Client: The target is a rhodanese domain-containing protein from Bacteroidota: MKYLIFLLTLLCATKAPLRAQNTVNPWNEKQLVAPDILAKRITNDQAGNALIVAVGPDAVIKGSVNAGPAHEAEHLKQLKSILKNTPKNKEIIIYCGCCPFDRCPNIRPAFTTITAMGFKNVRLLNLAKNIKTDWLDKNYPTND

The starting minibinder is: MSELYKELMKEAYKLMWSIDDGEDYEEFFDKEIEYAEAHKENFKSPKEFELFKSILEEFKELHQ

Predicted complex (target, then binder):
């Protein structure tokens, strides 16, 4: 909701809006993957059925492919290219890593795009703080 | 230039790992931009500084 009327209401800044960021997550809890679970799958050689895609600037997780920051149109195009010939029932796990997973500006554009392409089995890595704290500091598997 | 942009994006991304729980992201990026401006002579070139500053400004906008 980005009207001129909205801009005018911002001039009345003393009224704290009900617009906490609580409303627009398009995924459900079954679509979240815990970091320790994914790390165990990778370590036990049980992640081979998943396509793990970095939608931030770097593909840190071992075996993940880099689509790049998905808030940018060129990187959404690259994400679509990576997925072009992927079966629609393939497990796809996306992650960002800057911050809590649901605050990353790349996660919603990526998830919406993958869902719009018809993929049925897309999941998000549930990084509670960031990839440093929740992956690197845990010594979980990384690319070179 | 695409390669420089990618490297600076990674550096800006790593700065976000230092954001404290509950810290205002807009205030965080304002402080980081101010710090970069105060130390712009430490960048390899004015172009690198301007690009890094623009990335921080974009991140600030994206995290509102």

Consultant: Every structure and binding outcome here is predicted by computation, not measured.

Client: Is Y13W+Y25A predicted to make the binder hold more tightly or more loosely? Its Tyr13, in helix 1, rests against target Pro57 and Cys98, and its Tyr25, in helix 2, against target Cys99 and Arg103.

Consultant: Far more loosely, by prediction, with no reliable bound arrangement. Tryptophan may be too bulky, or alanine may remove useful packing; the pair cannot tell us which. The starting design remains the parent sequence.

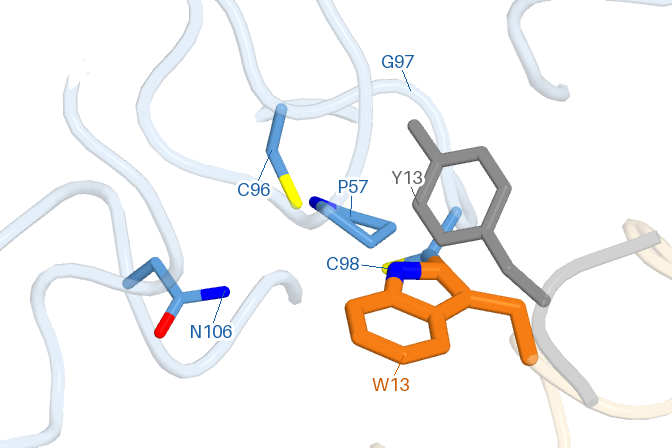
Y13W, with the old side chain in gray, the new one in orange, and target residues including Pro57, Cys98 and Asn106 in blue. Dashes in these pictures mark polar contacts in a single prediction; the text goes by what most predictions agree on, which may be fewer bonds.

Client: How does D21L+K47E change binding? Binder Asp21, in a loop, grazes target Lys129, while binder Lys47, in helix 3, has no steady contact.

Consultant: It boosts predicted binding, and both mutations enter the parent sequence. The binder shifts, and its Leu21 packs against target Lys129. Leucine may suit the lysine's hydrocarbon stem, but the charge reversal at position 47 could equally be responsible.

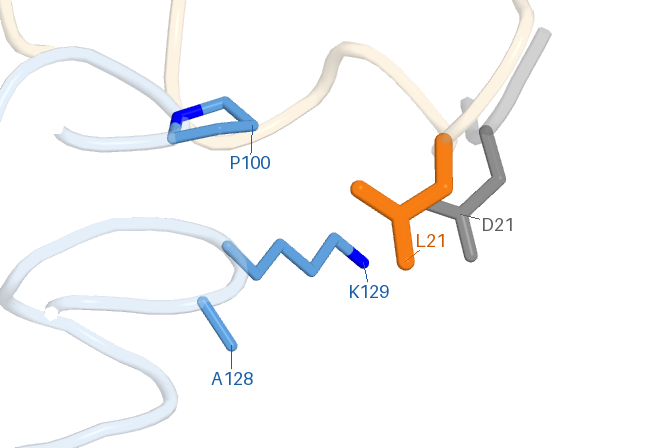
D21L beside target Pro100, Ala128 and Lys129.

Client: With D20S+L62H, is the modelled complex more or less stable? The binder's loop residue Asp20 brushes target Lys129, and its Leu62, in helix 3, lies against target His71 and Pro105.

Consultant: Much less stable in the model, which finds no convincing placement. Polar histidine plausibly fits the two target rings less well than leucine, though D20S may contribute. Neither mutation is kept.

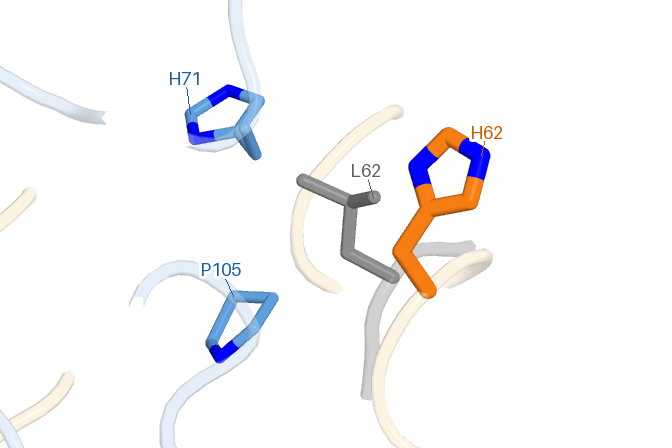
L62H laid onto the parent's pose, near target His71 and Pro105.

Client: Is predicted binding tighter or looser with W17S+Y25E? Binder Trp17, in helix 1, hydrogen-bonds to the target's Gly97 backbone and contacts its Cys98, Asn130, Ile131, Lys132 and Leu136. The tryptophan's own backbone also bonds to Asn130. Binder Tyr25 meets target Cys99 and Arg103.

Consultant: Far looser, the prediction says, and the pair is dropped. No dependable complex emerges. Serine cannot fill the space of an indole ring, a likely cause, although the tyrosine ring disappears too.

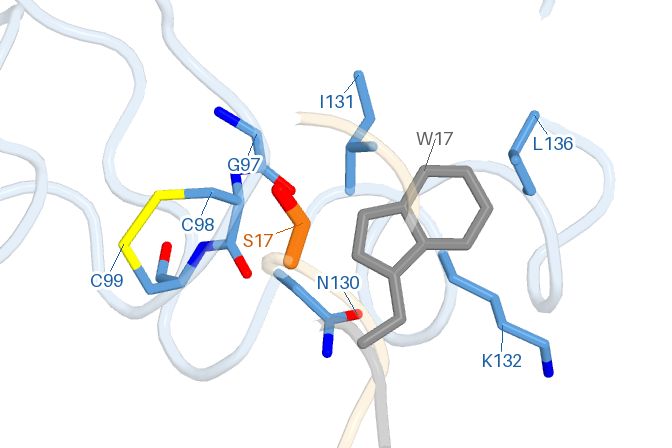
W17S laid onto the parent's pose, amid target Gly97, Cys98, Asn130, Ile131, Lys132 and Leu136.

Client: What does I19Y+H63Y do to binding? The binder's loop residue Ile19 skims target Lys129. Its His63, in helix 3, touches target Pro105 and makes a backbone hydrogen bond to target Arg103.

Consultant: It erodes predicted binding, so the parent sequence stands. Binder Tyr63 contacts target Cys98, Cys99 and Pro105 but loses the hydrogen bond. Binder Tyr19 still only skims Lys129, and binder Leu21 gains target Pro100. The added packing apparently fails to offset some cost of either tyrosine.

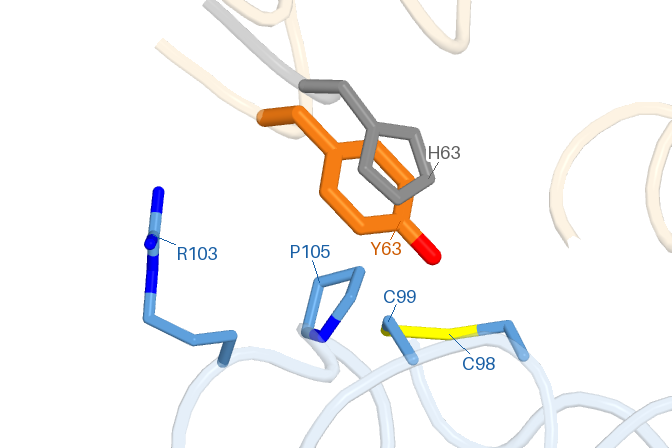
H63Y with target Cys98, Cys99, Arg103 and Pro105.

Client: Would M16L+H63F make the computed complex more or less stable? Binder Met16, in helix 1, lies on target Cys98 and Cys99, and binder His63 has the contacts just described.

Consultant: More stable, as modelled, and both mutations carry forward. Binder Leu16 keeps target Cys98, while binder Phe63 packs against target Cys98 and Pro105 and retains the backbone bond to Arg103. A hydrogen bond from binder Glu58 to target His71 is lost. Nonpolar side chains probably suit this cysteine and proline surface, but neither mutation can be credited alone.

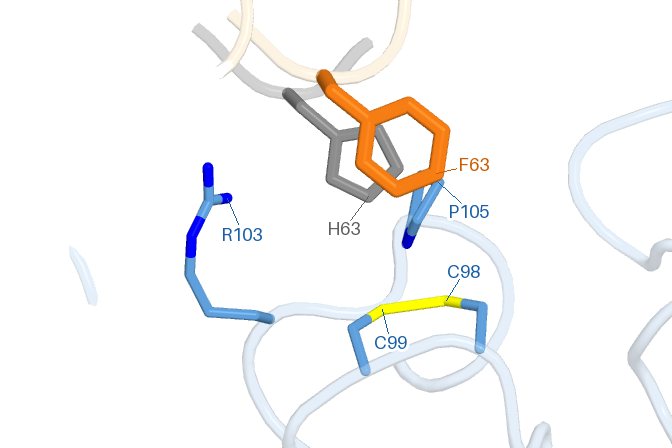
H63F with target Cys98, Cys99, Arg103 and Pro105.

Client: Is K10L+L62Q predicted to bind more tightly or more loosely? Binder Lys10, in helix 1, lies along target Pro57 and Asp58, forming a salt bridge with the latter. Binder Leu62 covers target His71 and Pro105.

Consultant: Much more loosely in the prediction, with no trustworthy pose, so it is set aside. Losing the charge pair, making position 62 polar, or both could explain it.

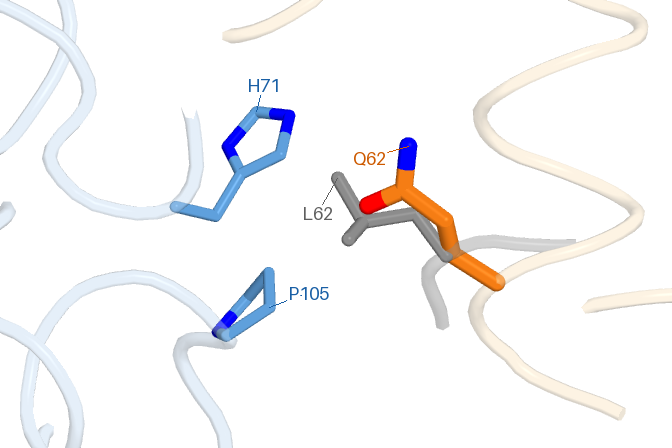
L62Q laid onto the parent's pose, beside target His71 and Pro105.

Client: How does Y25R+L62N affect binding? Binder Tyr25 now leans on target Arg103, and binder Leu62 still on target His71 and Pro105.

Consultant: It sharply erodes computed binding and is not kept. The binder has no well-defined placement. Arginine could repel target Arg103, while asparagine removes leucine's hydrophobic surface.

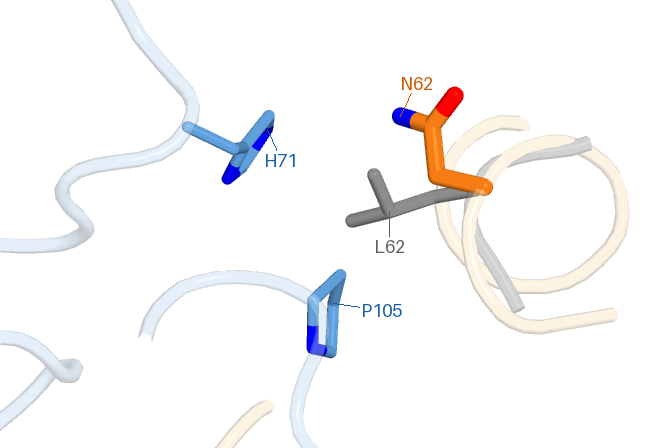
L62N laid onto the parent's pose, facing target His71 and Pro105.

Client: Is the predicted complex more or less stable with M1H+Y13L? Binder Met1, at the chain's tip, touches target Glu74 and His75. Binder Tyr13 contacts target Pro57, Pro69 and Cys98 and hydrogen-bonds to target Asn106.

Consultant: Far less stable, by prediction, with no credible docking, so the parent sequence stays. Leucine has neither the flat ring that suits prolines nor a hydroxyl for hydrogen bonding, which makes Y13L the likelier cause.

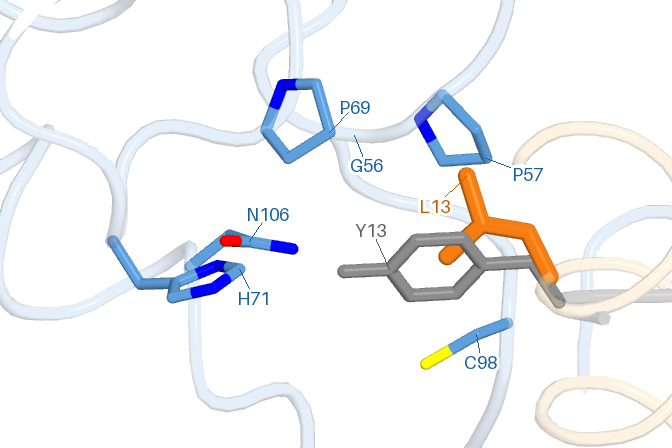
Y13L laid onto the parent's pose, among target Pro57, Pro69, Cys98 and Asn106.

Client: Does M1Q+N42K tighten or loosen modelled binding? Binder Met1 meets target Glu74 and His75, while binder Asn42, in helix 2, makes no lasting contact.

Consultant: Neither; it is predicted to bind about as well and is not adopted. Binder Gln1 hydrogen-bonds to target Glu74, perhaps making up for the lost packing.

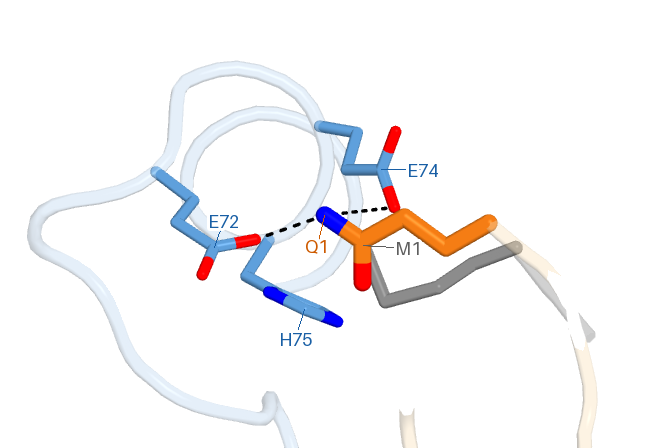
M1Q near target Glu72, Glu74 and His75.

Client: What is the effect of I19R+Y25Q? Binder Ile19 only grazes target Lys129, and binder Tyr25 rests on target Arg103.

Consultant: It greatly weakens predicted binding, leaving no reliable pose, and is discarded. An aromatic ring may support target Arg103 better than glutamine can, or the new arginine may be unwelcome near target Lys129.

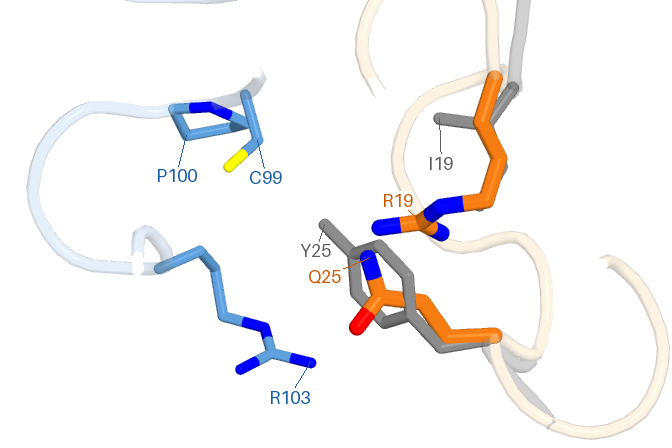
I19R+Y25Q laid onto the parent's pose, with target Cys99, Pro100 and Arg103.

Client: If K6M+L21D goes in, is the complex expected to be more or less stable? Binder Lys6, in helix 1, has no steady contact, and binder Leu21 now only brushes target Pro100 and Lys129.

Consultant: More stable in the model, and this becomes the parent sequence. Binder Met6 packs against target His75, while the restored Asp21 lightly touches target Lys129. Methionine may extend the interface, and aspartate may suit the nearby positive charge. Evidently leucine is not required at position 21.

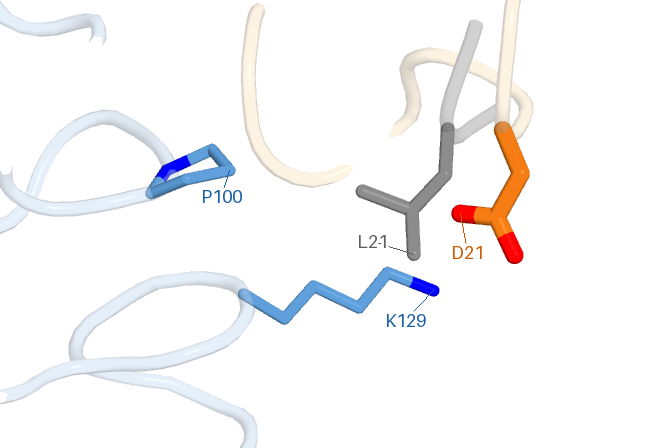
L21D beside target Pro100 and Lys129.

Client: Is S18D+E58K predicted to be a tighter or looser binder? Its Ser18, in helix 1, has no lasting contact, and its Glu58, in helix 3, sits near the like charge of target Glu72.

Consultant: Neither; expected binding is about the same, and the parent sequence stands. Binder Lys58 scarcely reaches target Glu72, which may be why the opposite charge brings no clear gain. Binder Asp18 makes no steady contact.

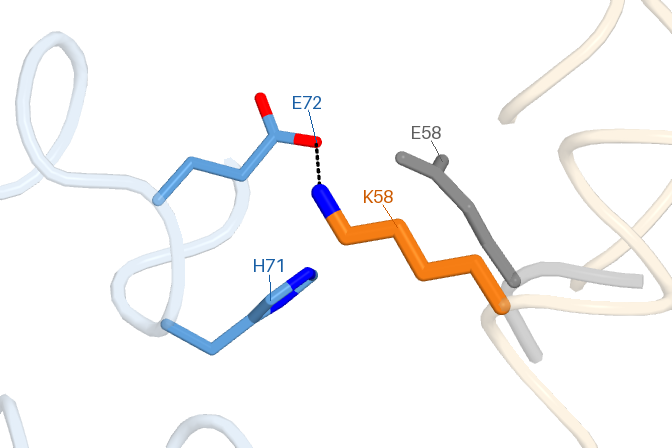
E58K near target His71 and Glu72.

Client: How does M9Q+N42L change binding? Binder Met9, in helix 1, lies against target Pro69, while binder Asn42 has no regular partner on the target.

Consultant: It severely erodes modelled binding, with no convincing complex, and is dropped. Glutamine may be too polar for the proline contact, though leucine at position 42 could disturb the binder itself.

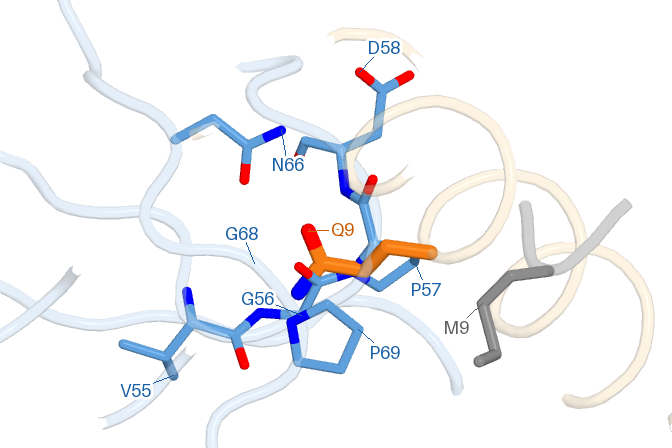
M9Q laid onto the parent's pose, near target Pro57, Asp58 and Pro69.

Client: Would M1Q+Y13L raise or lower the computed stability of the complex? Binder Met1 touches target His75, and binder Tyr13 still engages target Pro57, Pro69, Cys98 and Asn106.

Consultant: Predicted stability falls steeply, no pose is dependable, and neither mutation is kept. Since M1Q is tolerated in an earlier design, the evidence points to the loss of the tyrosine.

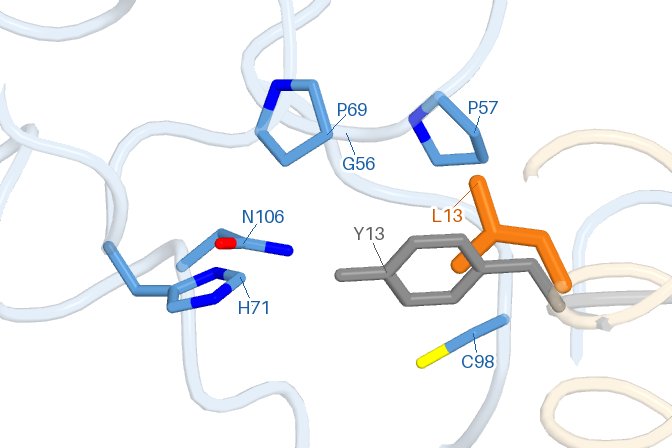
Y13L laid onto the parent's pose, with target Pro57, Pro69, His71, Cys98 and Asn106.

Client: Is K14R+E58K expected to bind more tightly or more loosely? Binder Lys14, in helix 1, has no steady contact, and binder Glu58 remains near target Glu72.

Consultant: Far more loosely, as computed, with no reliable placement, so the parent sequence stays. The contacts do not explain this: K14R is conservative, and E58K is tolerated alongside S18D.

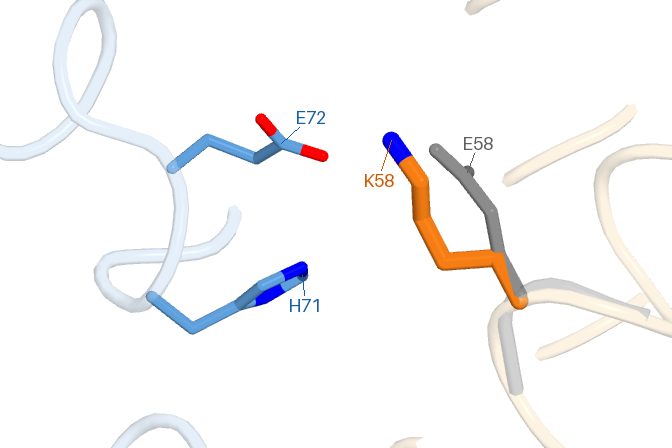
E58K laid onto the parent's pose, beside target His71 and Glu72.

Client: What does Y5R+F63V do to binding? Binder Tyr5, in helix 1, grazes target Glu72, and binder Phe63 sits against target Cys98 and Pro105.

Consultant: It leaves predicted binding about as it is and is not carried forward. Binder Arg5 forms a salt bridge with target Glu72, and binder Val63 contacts target Arg103 with a backbone hydrogen bond. Binder Met6 gains target Pro57 and Pro69, and binder Leu16 gains target Cys99. These gains may simply balance the lost phenylalanine packing.

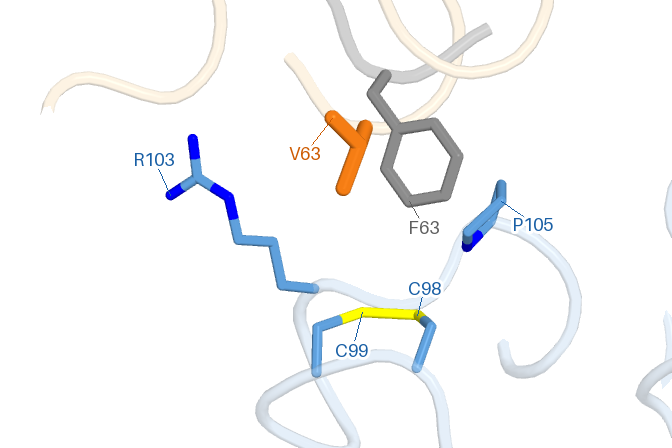
F63V with target Cys98, Cys99, Arg103 and Pro105.

Client: With Y13H+L62N, is the modelled complex more or less stable? Binder Tyr13 contacts target Pro57, Pro69 and Cys98 and bonds to Asn106, while binder Leu62 meets target His71 and Pro105.

Consultant: Much less stable in the prediction, so it is not kept. Binder His13 retains only target Pro57 and Cys98, and binder Asn62 only target Pro105. Binder Met6 gains target Pro57 and Pro69, and binder Glu58 hydrogen-bonds to target His71, but that seemingly cannot make up for the thinner packing and the lost bond to Asn106.

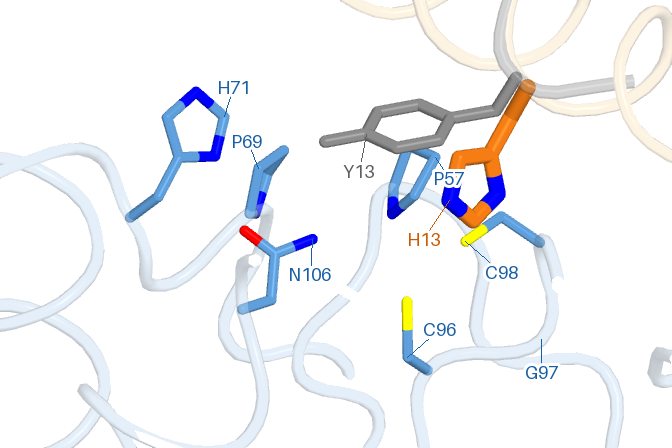
Y13H among target Pro57, Pro69, His71, Cys98 and Asn106.

Client: Which design is best overall?

Consultant: The one carrying K6M+M16L+K47E+H63F, predicted to bind far better than the start: MSELYMELMKEAYKLLWSIDDGEDYEEFFDKEIEYAEAHKENFKSPEEFELFKSILEEFKELFQ

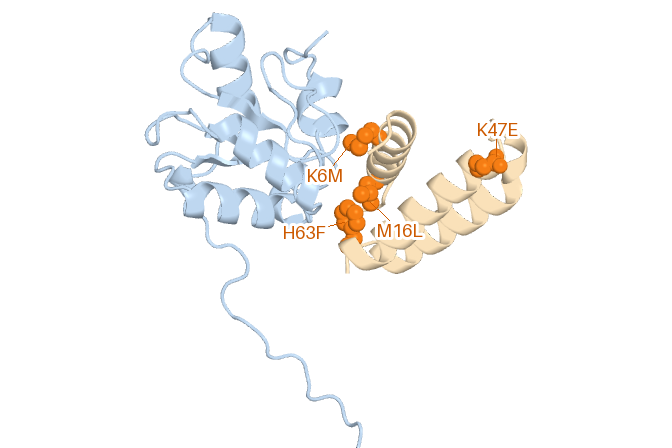
The whole final complex, with the target in pale blue, the binder in pale orange and side chains that differ from the start as orange spheres.

Client: What does this target want from a binder?

Consultant: The predictions favor two aromatic anchors on binder helix 1. Tyr13 packs against target Pro57, Pro69 and Cys98 and bonds to Asn106. Binder Trp17 bonds to the target's Gly97 backbone and lies against its Asn130, Ile131, Lys132 and Leu136.

Around them, the favored side chains are mostly nonpolar: binder Met6 on target His75, Met9 on target Pro69, Leu16 on target Cys98, Leu62 on target His71 and Pro105, and Phe63 on target Cys98 and Pro105. The predictions also favor keeping binder Lys10 paired with target Asp58, and binder Tyr25 against target Arg103. Binder positions 1, 5 and 21 appear more forgiving.

The predictions disfavor replacing the binder's aromatics at 13, 17 and 25, or putting polar residues at 9 and 62. Because every design changes two residues at once, each of these single-position preferences remains an inference.